Researcher: What is the target, and where does the binder sit?

Modeller: It is a thioesterase domain-containing protein from Pseudomonadota, possibly just one domain. The site combines hydrophobic strand residues with largely polar loops.

Researcher: The target sequence is: MNGVNALSEQALNDRFIADSVCFGCGPSNSQGLQLKVNYDPNDPKKIIGIFLPDPSLIGFPGITHGGIVFTALDCIACWSGMMLTKGPKALWLLRSAQVTYHRPAREGEPLYLSATIPNLAEAGRIQTVHNDARNESGDLLVNGQYKIVPLSPKKFMSVLGVKKLPEGWASWVDSTE

The starting minibinder, 77 residues long, is: MAEDTREEKIAKFLFALNMLAQAYEAAFKRLASKMERELKNNPGGDPEKILKKYRKRFEKLEKRMEKSIEFAYKKYQ

Co-folded model of the target and the binder:
């Protein structure tokens, strides 16, 4: 019932960062993973995502490279920071991550991701994201704990050595949510 | 709480289909972009050879999408 309406058919990254060229979740990077993220229709404190890895992204034959899954988990972790925390809009970078690989991700199989912040810290603080990737059968493939750091737009530009935000991310910063 | 009602099961199925549609749309667009680049990079080459290669890849992707839809069907009724 609410799942169809809550999704509104458009992924969060298509809504907020349509012009982003991020390799993981950038809608405007046609060669990227094209991870699409939404709120879980059954839990507004959970971010979910899906993508189909390109067949070229294999490690061993028939298996998607584990680093691809790590990359997707990083993107959804940062989305949980953007959507589940309060305070001034921030750009999130990965500080550290701990991941456990339980089963291989089969080539050609869509990957289902989820992310939560069970111990939500105050605005402006490092957040520890709990995330996982599962296959269509619901099998746990990878789970992780990603520590992510909020940066103000000014500090983000300083870290990158740029004079303005990358395209798409300015739209996020300026959005009223 | 209790088991899903029929309406809740339908909503979950439609949500799953929407997620799958987004993932496969991206995958089909990526494949089409790869074909376009290969055609552009070989202007004097044999375009039919490239098109035959990509036809097989599009067929494989279509079959994979059918499997994902069947999985969603079974999961939600």
């Amino acid at each position: 019932m609410n799942g169809v309406n809550a999704l509104s058919e458009q992924a969060l990254n298509d809504r907020f960062i349509a012009d982003s060229v991020c390799f993981g979740c950038g809608p405007s990077n046609s060669q990227g993973l094209q991870l699409k993220v939404n709120y879980d229709p059954n839990d507004p404190k959970k971010i979910i995502g899906i993508f189909l890895p390109d067949p070229s992204l294999i490690g061993f034959p028939g298996i998607t490279h584990g680093g691809i899954v790590f990359t997707a988990l990083d993107c959804i972790a940062c989305w949980s920071g953007m959507m589940l925390t309060k305070g001034p809009k921030a750009l999130w970078l990965l500080r550290s991550a701990q991941v456990t690989y339980h089963r291989p991700a089969r080539e050609g199989e869509p990957l289902y991701l989820s992310a939560t912040i069970p111990n939500l810290a105050e605005a402006g603080r490092i957040q520890t994201v709990h995330n996982d990737a599962r296959n269509e059968s619901g099998d746990l493939l990878v789970n992780g704990q990603y520590k992510i750091v909020p940066l103000s737009p000014k500090k983000f530009m300083s870290v990158l050595g740029v004079k303005k935000l990358p395209e798409g991310w300015a739209s996020w910063v300026d959005s009223t949510e | 709480m209790a088991e899903d009602t029929r309406e809740e099961k339908i909503a979950k199925f439609l949500f799953a289909l929407n997620m799958l549609a987004q993932a496969y749309e991206a995958a089909f667009k990526r494949l089409a972009s790869k074909m376009e680049r290969e055609l552009k990079n070989n202007p004097g080459g044999d375009p039919e050879k490239i098109l035959k290669k990509y036809r097989k890849r599009f067929e494989k992707l279509e079959k994979r999408m059918e499997k994902s839809i069947e999985f969603a069907y079974k999961k939600y009724q």

How do they meet?

Modeller: Binder helix 1 lies across target Ile48, Ile50 and Leu52, while helix 2 reaches the target loops carrying Gly108 and Glu136. Every structure and outcome here is a model's prediction, not a laboratory measurement. Each variant is built on and compared with the best design so far, the reference.

Researcher: What happens if the binder takes glutamate 7 to lysine and serine 68 to leucine?

Modeller: Predicted affinity is much lower, and no reliable pose emerges. Glu7 has no steady contact, but Ser68 on helix 2 hydrogen-bonds to target Glu136. Leucine's side chain cannot, which may contribute.

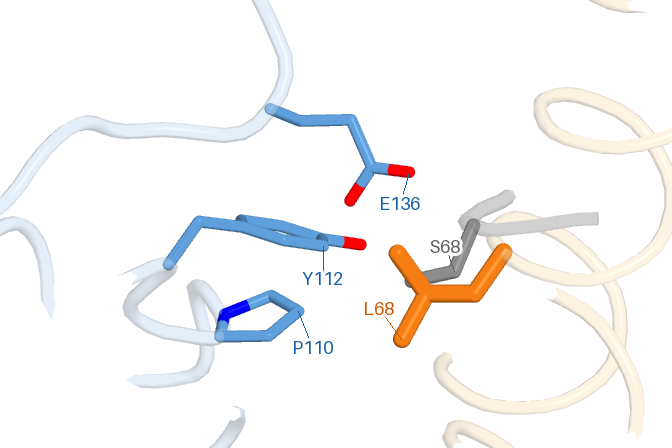
Serine 68 to leucine, with the old side chain gray, the new one orange, and target Pro110, Tyr112 and Glu136 blue. Dashes in these pictures mark polar contacts in a single prediction; the discussion ignores those that don't recur across predictions.

Researcher: And alanine 11, alanine 27 and lysine 60, each to leucine?

Modeller: Predicted affinity decreases sharply, leaving the binder's placement uncertain. Of these, only Ala27 on helix 1 rests firmly on the target, at Leu52, so a bulkier side chain there may fit poorly.

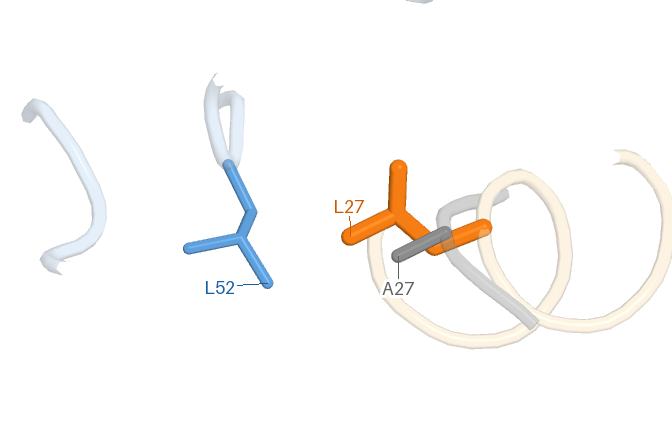
Alanine 27 to leucine, beside target Leu52.

Researcher: Asparagine 18 to leucine, with serine 33 to lysine?

Modeller: Predicted affinity is essentially unchanged, so the reference stays. On helix 1, Leu18 leans on target Leu7, which asparagine only grazes, while position 33 still just brushes target Ser30.

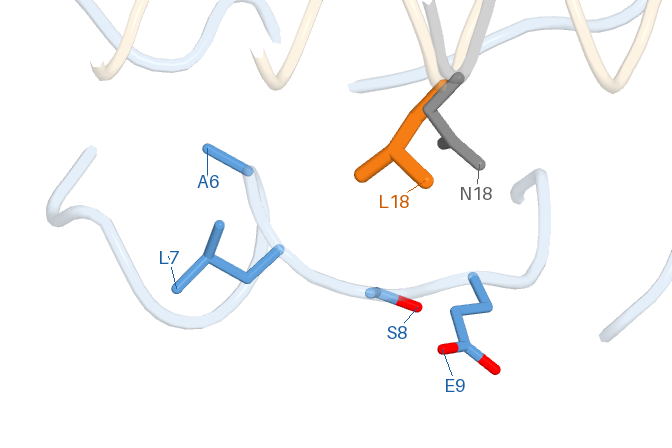
Asparagine 18 to leucine, near target Leu7 and Glu9.

Researcher: How about glutamate 8 to lysine and arginine 64 to histidine?

Modeller: This variant is predicted to bind more weakly. Position 8 makes no steady contact either way. His64 keeps the hydrogen bond to target Gly108's backbone but loses arginine's contact with target Glu109 and salt bridge to Glu136. Neither substitution can be singled out.

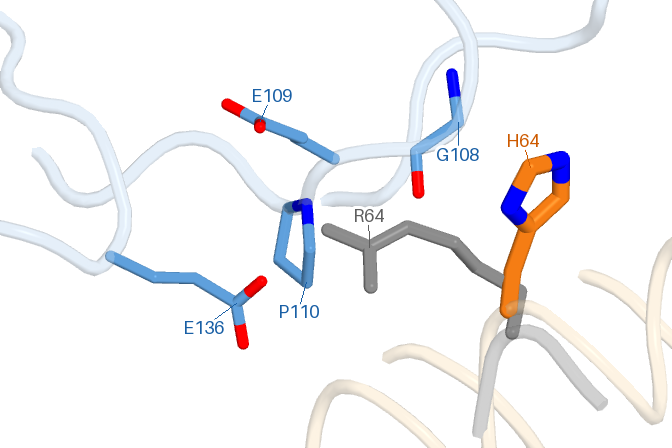
Arginine 64 to histidine, near target Gly108, Glu109 and Glu136.

Researcher: Phenylalanine 15 to methionine, with arginine 64 to phenylalanine?

Modeller: The pair is predicted to diminish binding. Met15 keeps target Leu7 and Pro41 but trades Ile48 for Asn38, perhaps fitting less well than a flat ring. Phe64 lies along target Gly108 to Pro110, without a salt bridge.

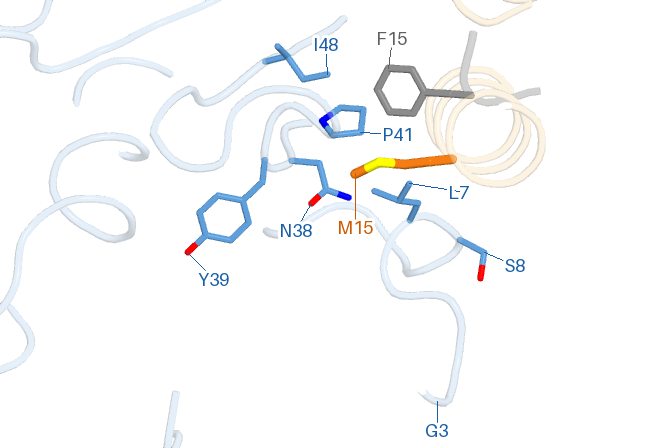
Phenylalanine 15 to methionine, among target Leu7, Asn38, Pro41 and Ile48.

Researcher: Alanine 23 to isoleucine, with phenylalanine 71 to valine?

Modeller: Predicted affinity increases, and this becomes the reference. On helix 1, Ile23 retains target Ile50 and Phe51 and adds Pro110, plausibly filling hydrophobic space that alanine leaves open. On helix 2, the smaller Val71 keeps target Glu136 but loses Ser137. Either substitution could contribute.

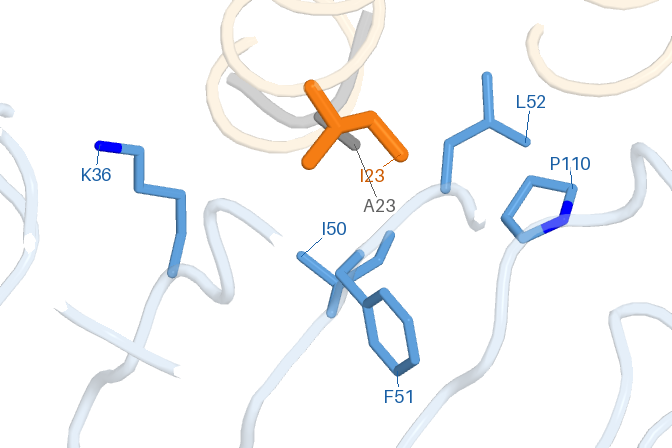
Alanine 23 to isoleucine, beside target Ile50, Phe51 and Pro110.

Researcher: What of phenylalanine 15 to asparagine, leucine 20 to valine and serine 68 to lysine?

Modeller: That variant is predicted to bind far more weakly, with no dependable pose. Leu20 only skims the target, so likelier causes are losing Phe15's ring against target Pro41 and Ile48, or Ser68's hydrogen bond.

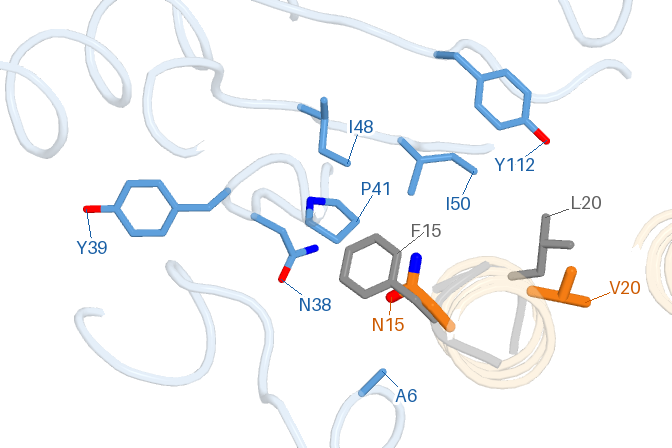
Phenylalanine 15 to asparagine and leucine 20 to valine, near target Pro41, Ile48, Ile50 and Tyr112.

Researcher: And phenylalanine 15 to tyrosine, with serine 68 to lysine?

Modeller: Predicted affinity is again much lower, and the pose unresolved. Tyrosine keeps a ring and lysine could in principle pair with target Glu136, but the added hydroxyl or lysine's length may not fit.

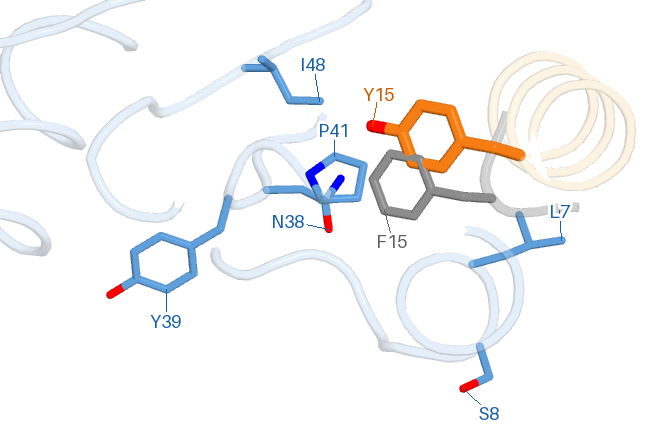
Phenylalanine 15 to tyrosine, near target Asn38, Pro41 and Ile48.

Researcher: Arginine 30 to glutamate, arginine 64 to phenylalanine and lysine 67 to aspartate?

Modeller: Together they are predicted to diminish binding greatly, and the binder cannot be placed reliably. In the reference, Arg30 pairs with target Asp54 and Arg64 with target Glu136, which Lys67 grazes. Putting acids near those acidic residues probably causes repulsion.

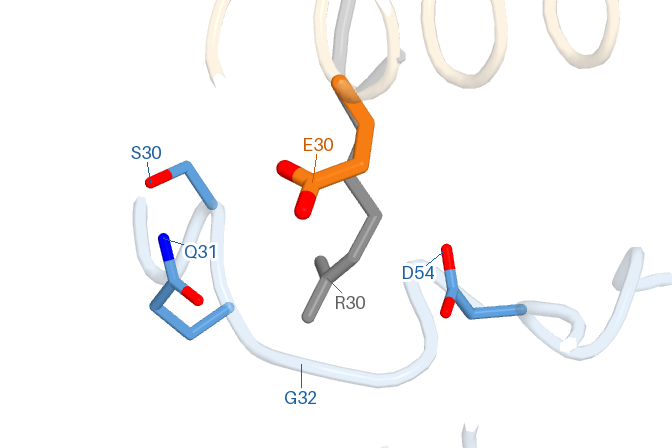
Arginine 30 to glutamate, overlaid on the reference pose, near target Ser30, Gln31 and Asp54.

Researcher: Tyrosine 24 to phenylalanine, with lysine 34 to tyrosine?

Modeller: Predicted affinity decreases. On helix 1, Phe24 preserves the contact with target Leu52, whereas neutral Tyr34 gives up lysine's salt bridge to target Asp54, the more likely cost.

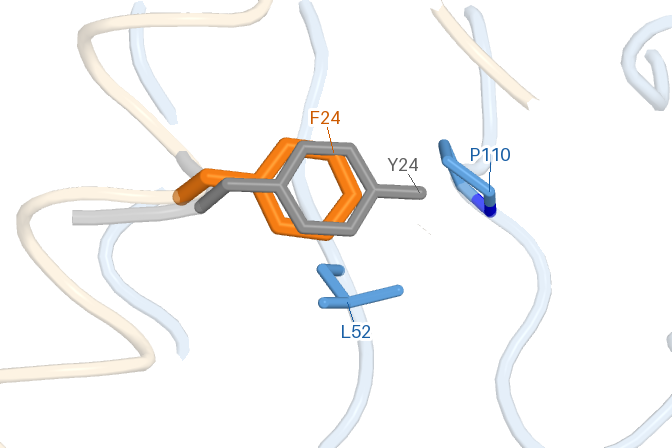
Tyrosine 24 to phenylalanine, beside target Leu52 and Pro110.

Researcher: Alanine 11 to glutamate, methionine 19 to arginine and arginine 64 to glutamine?

Modeller: These are predicted to boost binding, and all three enter the reference. Met19 touches target Lys36, Asn38 and Ile50; Arg19 lies against target Ile48 and Ile50 and hydrogen-bonds to Gly49's backbone. A long stem with a polar tip may suit that strand, though its effect is not isolated. Glu11 makes only glancing contact. Gln64 keeps target Gly108 without the salt bridge to Glu136, suggesting that bridge is dispensable, while binder Lys60 gains one to target Glu107.

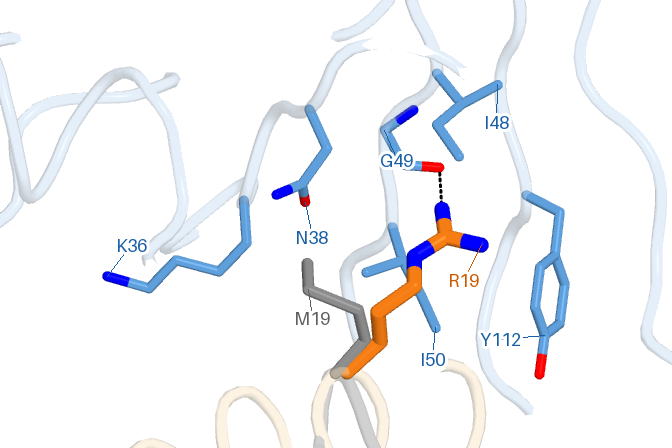
Methionine 19 to arginine, along target Ile48, Gly49 and Ile50.

Researcher: What about leucine 14 to arginine, glutamine 22 to phenylalanine and tyrosine 24 to leucine?

Modeller: Predicted affinity is far lower. Arg14 exchanges hydrophobic contact with target Leu7 for a salt bridge to Glu9, Phe22 settles against target Lys36, and Leu24 loses target Leu52 and Pro110. The lost packing along helix 1 may outweigh the gains.

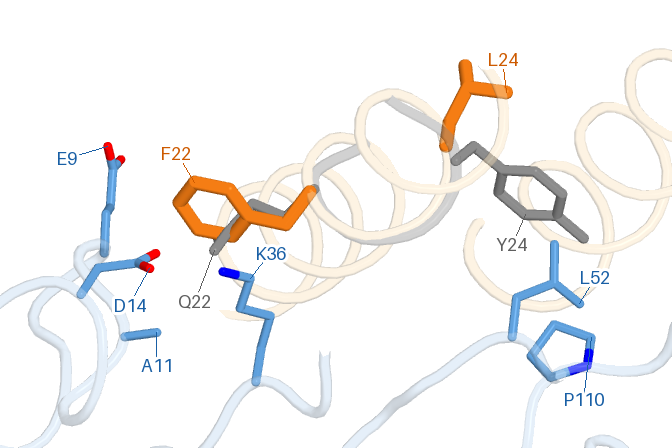
Glutamine 22 to phenylalanine and tyrosine 24 to leucine, near target Lys36, Leu52 and Pro110.

Researcher: Phenylalanine 15 to glutamate, with arginine 37 to glutamate?

Modeller: The variant is predicted to bind more weakly. Glu15 holds target Ala6 and Pro41 but loses Glu9, Asn38 and Ile48, suggesting a charge suits this partly hydrophobic patch poorly. Position 37 loses just a faint contact with target Gln31.

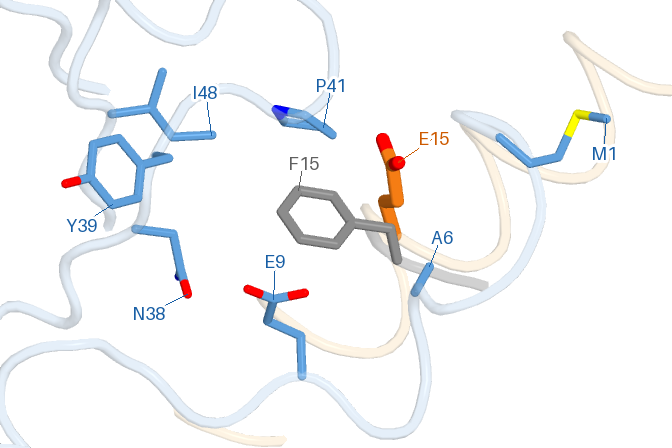
Phenylalanine 15 to glutamate, among target Ala6, Asn38, Pro41 and Ile48.

Researcher: And arginine 19 to methionine, with serine 68 to glutamine?

Modeller: Predicted affinity decreases steeply. Restoring Met19 forfeits target Ile48 and the bond to Gly49. Gln68 touches target Pro110 and Glu136 without serine's hydrogen bond. Both lost bonds may matter.

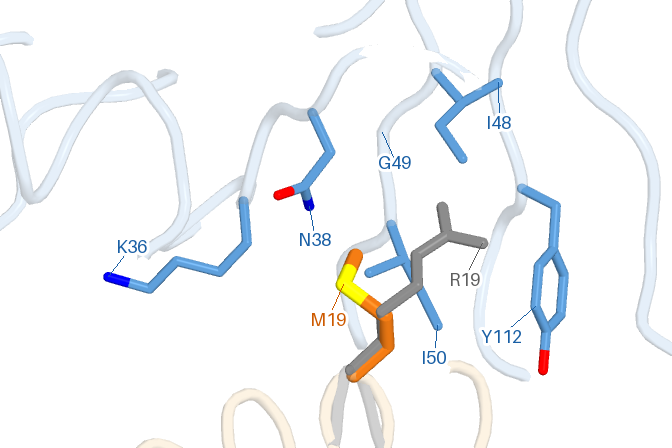
Arginine 19 to methionine, near target Asn38, Gly49 and Ile50.

Researcher: Alanine 27 to tryptophan, with lysine 67 to tyrosine?

Modeller: This one is predicted to bind much more weakly. Trp27 bonds to target Leu52's backbone and reaches Asp54 and Pro55, and Tyr67 rests on target Glu136. However, binder Tyr24, Ala26 and Arg30 each lose packing, so the large ring may displace its neighbours.

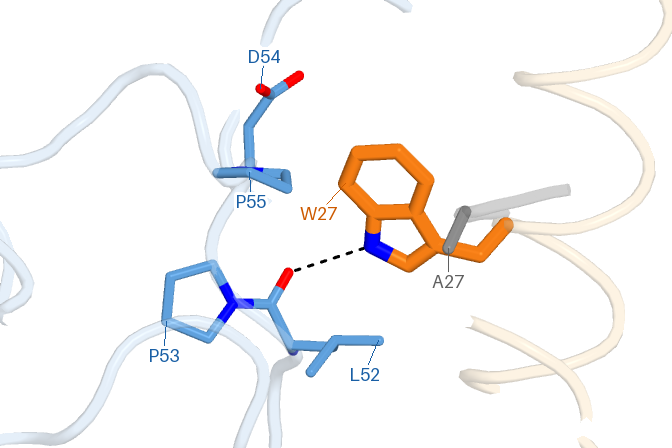
Alanine 27 to tryptophan, beside target Leu52, Asp54 and Pro55.

Researcher: Lysine 12 to arginine, arginine 30 to leucine and glutamine 64 to histidine?

Modeller: Predicted affinity is lower. Positions 12 and 64 keep their contacts, which points toward Leu30. It touches target Gln31 and Asp54 but cannot reproduce arginine's salt bridge or its hydrogen bonds to the target backbone at Ser30 and Gly32.

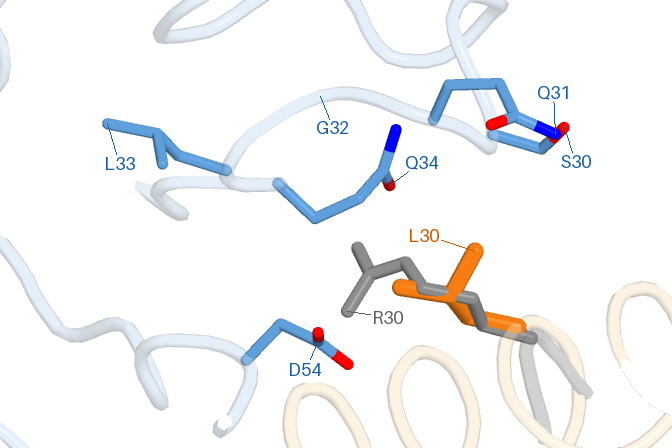
Arginine 30 to leucine, near target Ser30, Gly32 and Asp54.

Researcher: Alanine 26 to isoleucine, with leucine 51 to arginine?

Modeller: Predicted affinity is higher, and both are kept. Ile26, like alanine, meets target Gln34, perhaps covering it more fully, while position 51 on helix 2 has no steady contact before or after. Binder Gln22 gains a hydrogen bond to target Asp14 and contact with Lys36, but binder Arg30 loses its salt bridge. The contacts leave the cause unsettled.

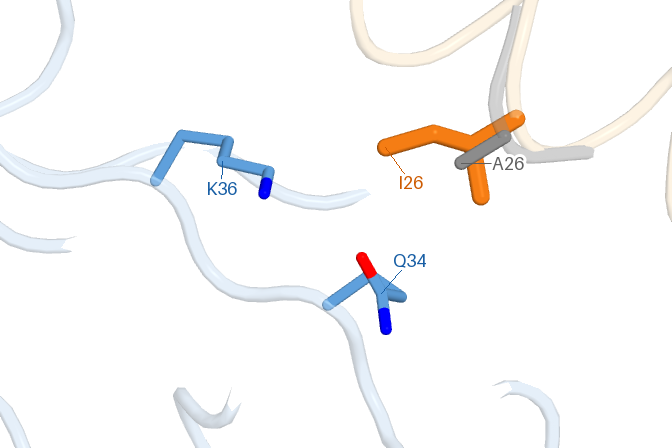
Alanine 26 to isoleucine, beside target Gln34 and Lys36.

Researcher: Which design is best overall?

Modeller: That last variant, predicted to bind far more tightly than the start, with a confidently modelled interface. It carries Glu11, Arg19, Ile23, Ile26, Arg51, Gln64 and Val71, and reads: MAEDTREEKIEKFLFALNRLAQIYEIAFKRLASKMERELKNNPGGDPEKIRKKYRKRFEKLEKQMEKSIEVAYKKYQ

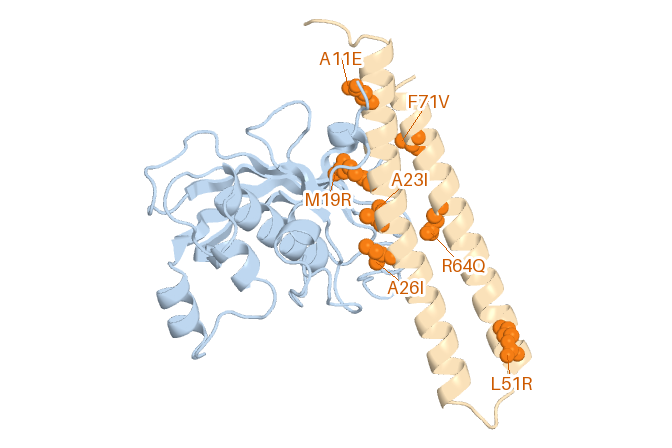
The final complex, with the target pale blue, the binder pale orange and the changed side chains as orange spheres.

Researcher: So what does this target want from a binder?

Modeller: Substitutions come in groups here, so individual preferences are inferences. The predictions favor a hydrophobic face on helix 1: Leu14 against target Leu7, Phe15 against target Pro41 and Ile48, Ile23 against target Ile50 and Phe51, an aromatic ring at 24 over target Leu52, and Ile26 beside target Gln34.

Around that face they favor polar side chains: Arg19 and Arg30 bonding to the target backbone, Gln22 to target Asp14, Lys34 pairing with target Asp54, and a small hydroxyl at 68 for target Glu136. Position 64 need not be charged. They disfavor variants that replace Phe15 or Ser68, enlarge Ala27, or bring acids near target Asp54 and Glu136.